# Designing a nanobody against a MerR family regulator from Moraxella osloensis

The binder covers a largely helical surface of the target, a MerR family transcriptional regulator from Moraxella osloensis. Part of this surface is charged, with arginines and a lysine among acidic residues, and beside it lies a patch of leucines and a tyrosine.

Target sequence, possibly a single domain: MNINEVAKLTELSPRQIRDYEKLGLLQTIQRTDSGYRVFSDTQLQRLKFIKHARDVGFSLAQIEALLALQDNKERSNAQVKALTRNHIDELSDKIHKMHCLHPADGG

Starting nanobody: EVKLVESGGGLVQPGGSLRLSCAASGSGSNLPVMGWYRQTPGKQRDLVADIGRRGTTDYGDSVKGRFTISRDNTKNTVYLQMNSLKPEDTAVYYCYGKLGLDTEYWGQGTQVTVSS

Backbone model:
């Protein structure tokens, strides 16, 4: 799927998506022979996650930390648990703020 | 605050070349993303080219192969080498810079005119 389709699905502009790649928030994006970006479903979901985190008010550094936790989910359980515990208080406050903005029934 | 100052625009014949420069100054002027957009009257600003601090580039479709973007991180300056210029390249060229998710800067613009 191309950058314009991804922009529509994420409510991000093509410029924002290019900027996020250059800021280091995206994994390596494949390109066609003509130089156009080809986005996978995984990369689309990553951009949706970034969009949500921005809407809640997370900083660039906080978004980088959240993405690093997601990228490291297949590492040693001890290493992941230590990192997650250290970030839980900060992320819990942001998640509580997100929950207050979008309360969910039965959750 | 970051300020972006463009230079190098002007009048050139079709097939000619120009080199644009944009210097970033001020607090935080080591920008992760710098680049160029252009605008003709009545149209939106279109990407010409941009470049990341580590060298990742993007080009607009109509300029690929003719324009080259580069940057000098020691001078916080981005350059656009424009070769094989066409009348369709006539526009105001704006320097662009991005510091973070919501912090971006624009220059005042420099006119490029390609005409016989």

Numbering runs sequentially along each chain, without an antibody scheme. All structures and effects on binding are computed, and none has been measured.

## 1. D102E

In the binder's CDR3, D102 forms a salt bridge with target R54. Lengthening it to glutamate leaves the prediction about level with the starting design, which remains the running best. E102 makes the same bridge, so either reach appears adequate.

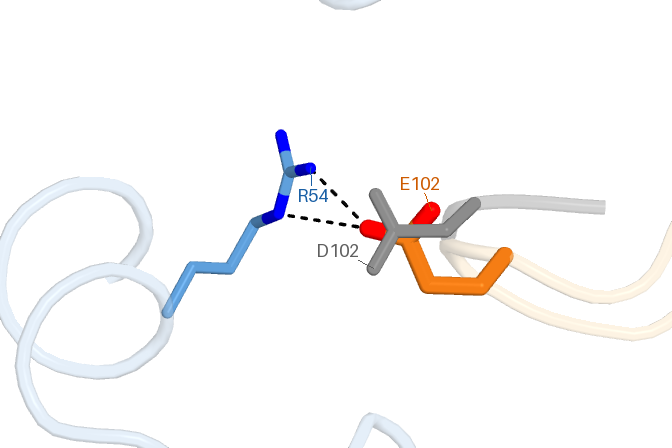
D102E beside target R54, with the old side chain gray, the new one orange and the target's residues blue. These views use one predicted model apiece and draw its polar contacts as dashes; the description keeps to bonds found in a majority of the models.

## 2. D50E and L101I

D50 in CDR2 pairs with target K22 while sitting near the like charge of target D19. L101 in CDR3 rests against target Y20, R54 and L60. The mutant comes out neither ahead nor behind in the prediction and is not kept. Both new residues retain these neighbours, as might be expected of conservative substitutions. E50 adds a salt bridge to target R15, with no evident net benefit.

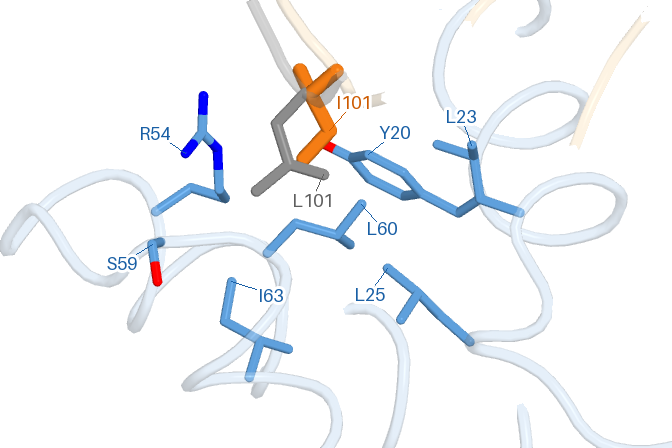
L101I among target residues including Y20, R54 and L60.

## 3. E104N

E104 in CDR3 makes a salt bridge with target R15. A neutral asparagine is expected to make little difference, and the running best stands. N104 has no stable partner on the target, suggesting that the bridge contributes little.

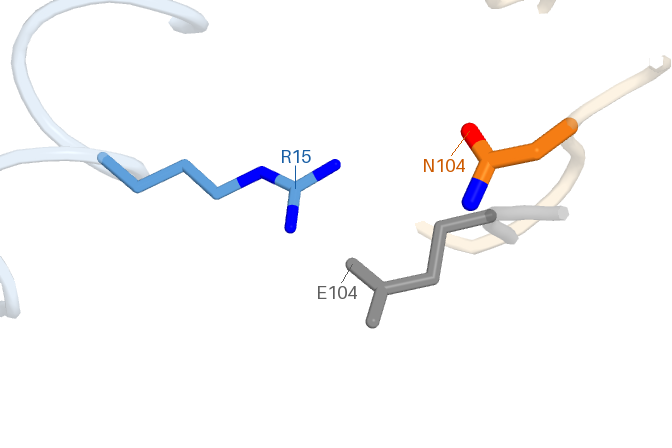
E104N beside target R15.

## 4. D58N, K98H and E104D

D58 in CDR2 lies against target R18, near E21, and bridges to K22, R31 and R37. In CDR3, K98 pairs with target D19 and E104 with target R15. This mutant comes out far behind in the prediction, and it cannot be placed reliably on the target. Since the bridge from E104 seems dispensable, lost charge at 58 or 98 is the likelier cause, though the substitutions are not separated.

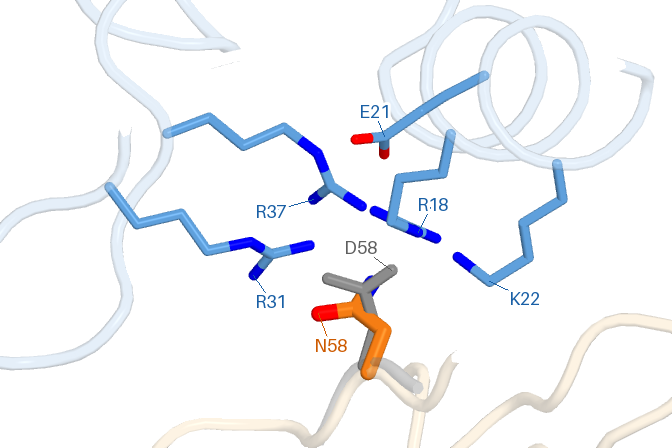
D58N, laid onto the earlier design's pose, with target R18, E21, K22, R31 and R37.

## 5. G52S and T57D

Both positions are in CDR2, where G52 only grazes target K22 and T57 brushes target K22 and R31. The pair is expected to help, and this mutant becomes the running best.

S52 now sits against target K22, and D57 makes a backbone hydrogen bond to target R31. Binder D58 gains packing with target K22, and L101 with target L23, while binder Y96 loses its contacts with target R15 and D19. A snugger fit around the lysine may explain the gain, as may an extra acid near basic residues, but neither substitution can be credited alone.

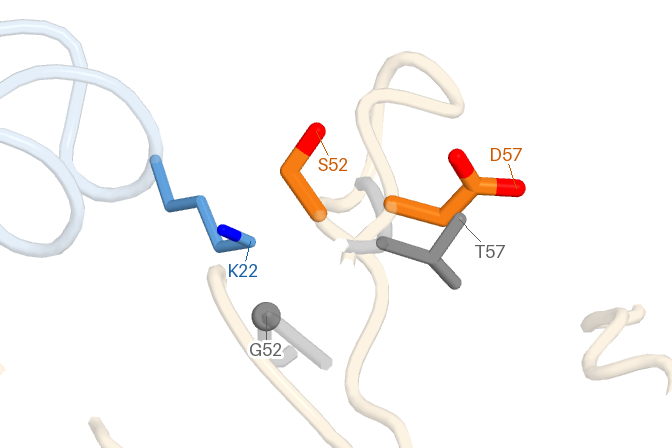
T57D and G52S with target K22.

## 6. K98M

In the running best, K98 lies against target D19 and L23. Methionine, similarly long but uncharged, is expected to hurt greatly. No dependable binding pose emerges. The lysine's charge probably matters near target D19, even though the running best shows no steady salt bridge there.

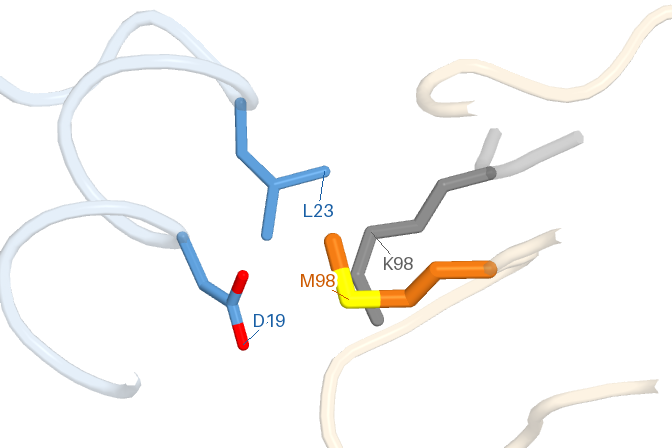
K98M beside target D19 and L23.

## 7. D57A and D102L

D57 holds the backbone hydrogen bond to target R31, while D102 now only skims target L60. The mutant comes out behind in the prediction. Neither new residue keeps a stable contact, and binder K98 loses its packing against target L23. Alanine can make the same backbone bonds, so D57 may help indirectly by positioning the loop. Removing two acids near a basic surface could also contribute.

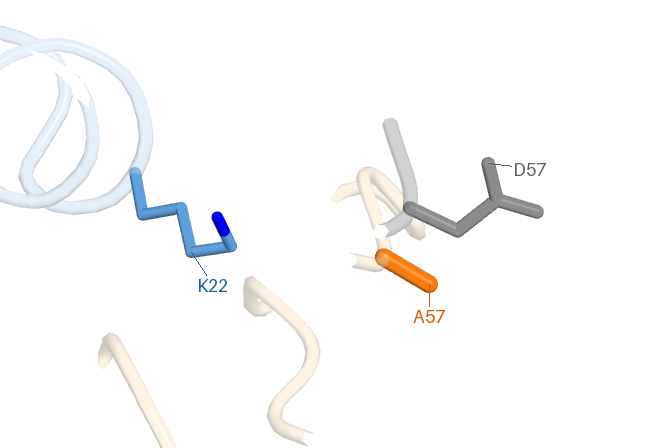
D57A with target K22.

## 8. D58A and L101F

D58 rests on target R18 and bridges to K22 and R37, while L101 contacts target Y20, L23 and L60. Together, the substitutions are expected to hurt badly. Without a trustworthy pose, contacts cannot show whether the lost acid or the larger ring is responsible.

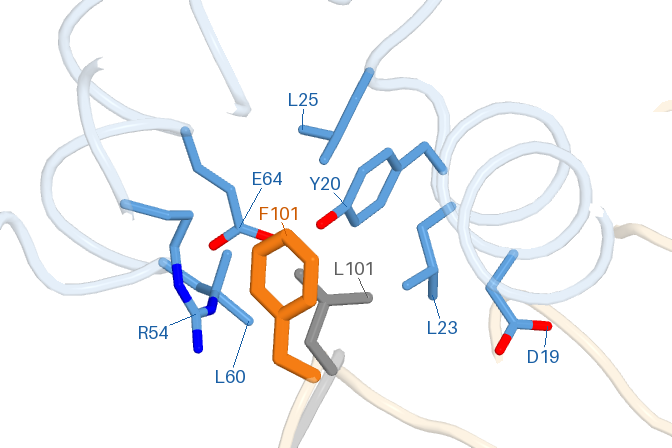
L101F, laid onto the earlier design's pose, with target residues including Y20, L23 and L60.

## 9. D58M, L101V and E104D

The substitutions remove the acid bridging to target K22 and R37, shrink the leucine on target Y20, L23 and L60, and shorten E104, which just reaches target R15. The prediction is about even, and the mutant is not kept.

The nanobody, however, docks differently, with M58 against target R54, S59 and L60, and V101 against target L66. The tie therefore does not show that the original pose tolerates losing D58.

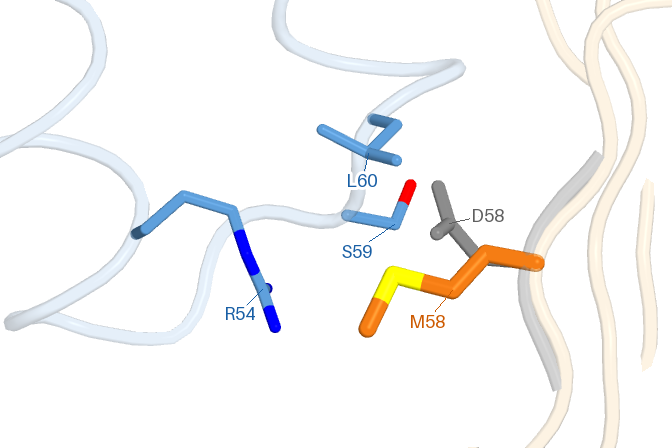
D58M with target R54, S59 and L60, the old binder laid onto the new pose.

## 10. S52Y, D57S and L101F

S52 touches target K22, D57 has its backbone bond to target R31, and L101 sits on the hydrophobic patch. The mutant falls far behind in the prediction, and its placement is uncertain. Tyrosine may be too bulky beside the lysine, or the acid at 57 may be missed, but neither effect can be separated from that of L101F.

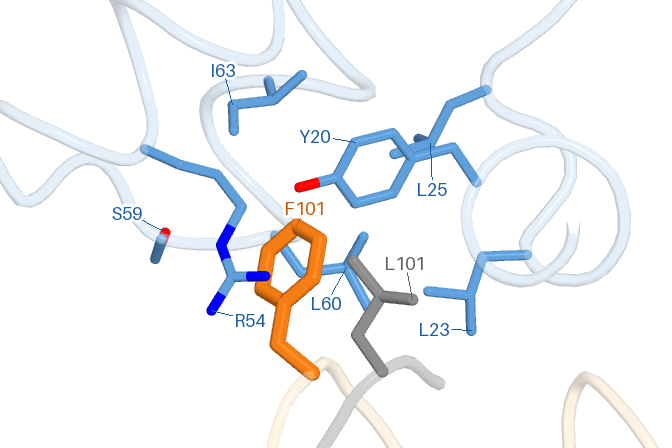
L101F among target residues including Y20, L23, L25 and L60.

## 11. T56I

T56 in CDR2 makes only glancing contact with target E21, K22, R31 and R37. Isoleucine comes out ahead in the prediction and joins the running best. I56 settles against target E21 and K22. It keeps threonine's branched shape with more nonpolar surface, which probably covers the hydrocarbon stems of these charged side chains.

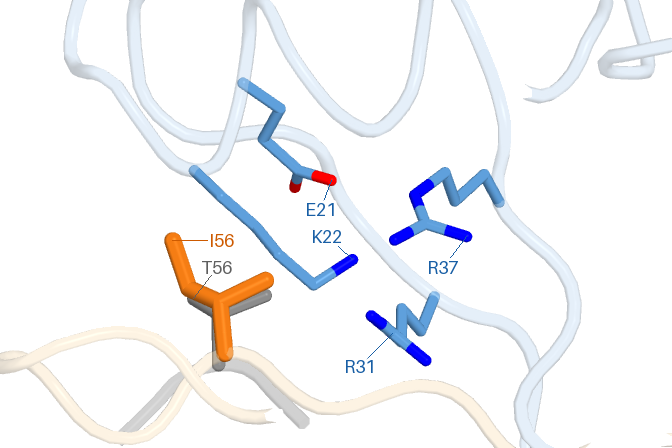
T56I with target E21, K22, R31 and R37.

## 12. V33T and I56N

V33 in CDR1 leans on target K22, and I56 on target E21 and K22. Making both polar is expected to hurt severely. T33 still meets the lysine, but N56 has only faint contact, and binder K98 ends up near the like charge of target R15. The loss fits a preference for nonpolar cover around the lysine's stem, though each position's share is unknown.

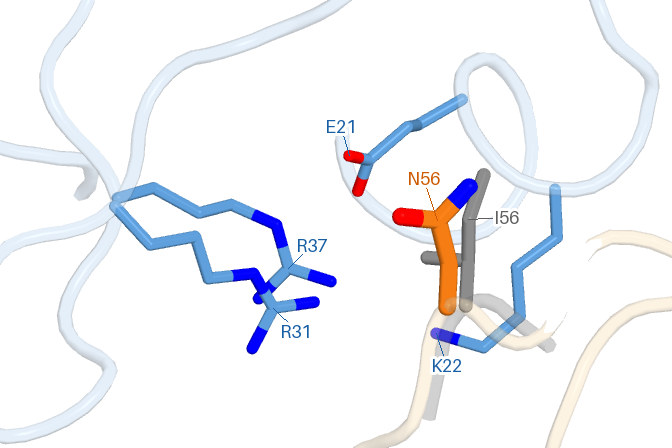
I56N with target E21, K22, R31 and R37.

## 13. D57E, G100D and L101F

D57 makes the backbone bond to target R31, G100 in CDR3 grazes target L23, and L101 lies on target Y20, L23 and L60. The combination is expected to help, and all three substitutions enter the running best.

E57 preserves the backbone bond, and D100 rests against target L60. F101 keeps the leucine's partners and extends to target L25, R54 and I63. Fuller coverage of the patch is a plausible reason, although L101F is not isolated. Its presence here suggests that mutants 8 and 10 suffer from their other substitutions, or that the ring needs this particular setting.

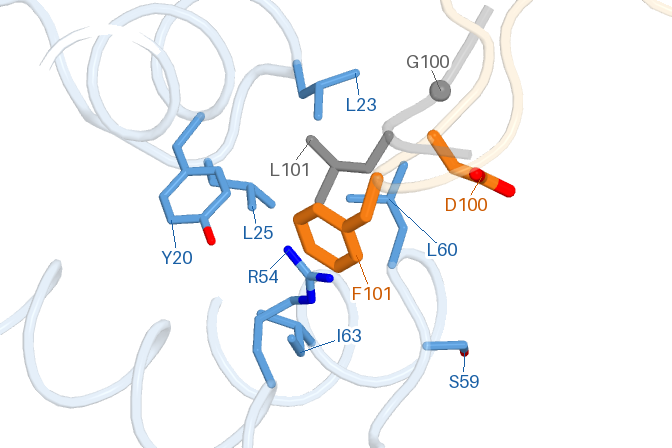
L101F and G100D with target residues including Y20, L23, L25, R54, L60 and I63.

## 14. K98M and D100M

K98 forms a salt bridge with target D19, and D100 touches target L60. The double methionine mutant comes out far behind in the prediction. M98 lies against target D19 and L23 but cannot pair charges, and M100 only skims the patch. The lost bridge may contribute, in keeping with mutant 6, but so may the change at 100.

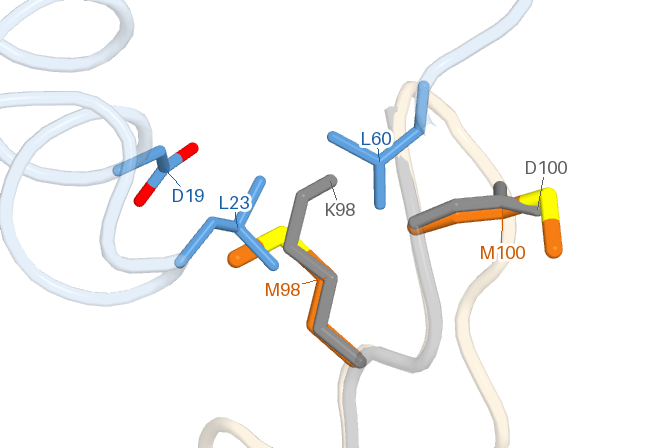
K98M and D100M with target D19, L23 and L60.

## 15. V33I, L99E and F101M

V33 contacts target K22, L99 in CDR3 brushes target L23 and L60, and F101 spans the hydrophobic patch. These substitutions are expected to hurt greatly.

I33 adds contact with target D19 and L23, while E99 stays marginal. M101 shifts toward target Q16 and D19, giving up L25, R54, L60 and I63, and binder E57 loses its bond to target R31. Uncovering the patch is one likely cost, and placing a new charge beside it may be another.

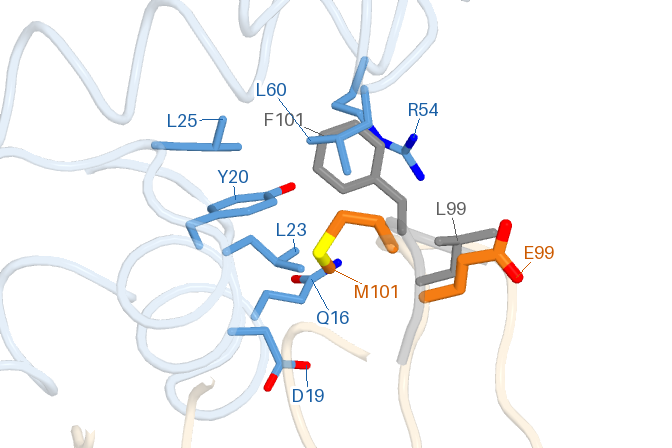
F101M and L99E with target residues including Q16, D19, Y20 and L23.

## 16. D100M

D100, which rests against target L60, is now replaced alone. The mutant lands far behind in the prediction, and the running best is unchanged. M100 scarcely reaches the leucine, and a new salt bridge from binder D58 to target R31 does not compensate. The contacts do not fully explain so large a loss. Aspartate may shape the loop or suit the basic surroundings better.

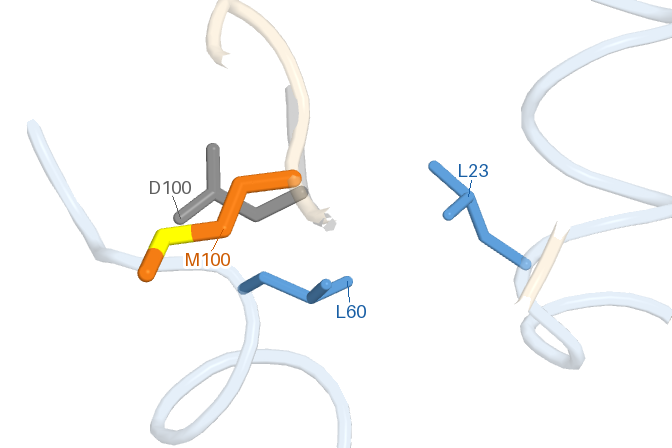
D100M beside target L23 and L60.

## The resulting design

The overall best is mutant 13, which carries G52S, T56I, T57E, G100D and L101F relative to the start. It comes out far ahead of the starting nanobody in the prediction, with moderate confidence in the modelled interface.

Final sequence: EVKLVESGGGLVQPGGSLRLSCAASGSGSNLPVMGWYRQTPGKQRDLVADISRRGIEDYGDSVKGRFTISRDNTKNTVYLQMNSLKPEDTAVYYCYGKLDFDTEYWGQGTQVTVSS

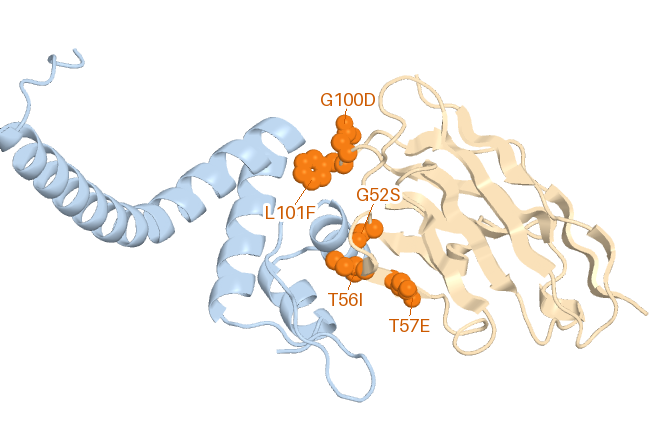
The whole final complex, with the target pale blue, the binder pale orange and side chains that differ from the start as orange spheres.

## What this target wants from a binder

On the charged side, the predictions favor enclosing target K22 with nonpolar binder residues V33 and I56, a small S52, and the acids D50 and D58. D58 also pairs with target R37, and an acid at binder position 57 accompanies the backbone bond to target R31. Of the gains, only that of T56I is isolated.

In CDR3, they favor a positive K98 facing target D19, aspartate at 100, and a large hydrophobic residue at 101, with phenylalanine covering target Y20, L23, L25, L60 and I63. Binder position 102 accepts either acid, and the charge at 104 appears optional.

The clearest substitutions to avoid are methionine at binder positions 98 and 100, each strongly disfavored alone. Combined mutants also argue, less directly, against polar residues at 33 and 56, bulk at 52, and removing the acids at 57 and 58.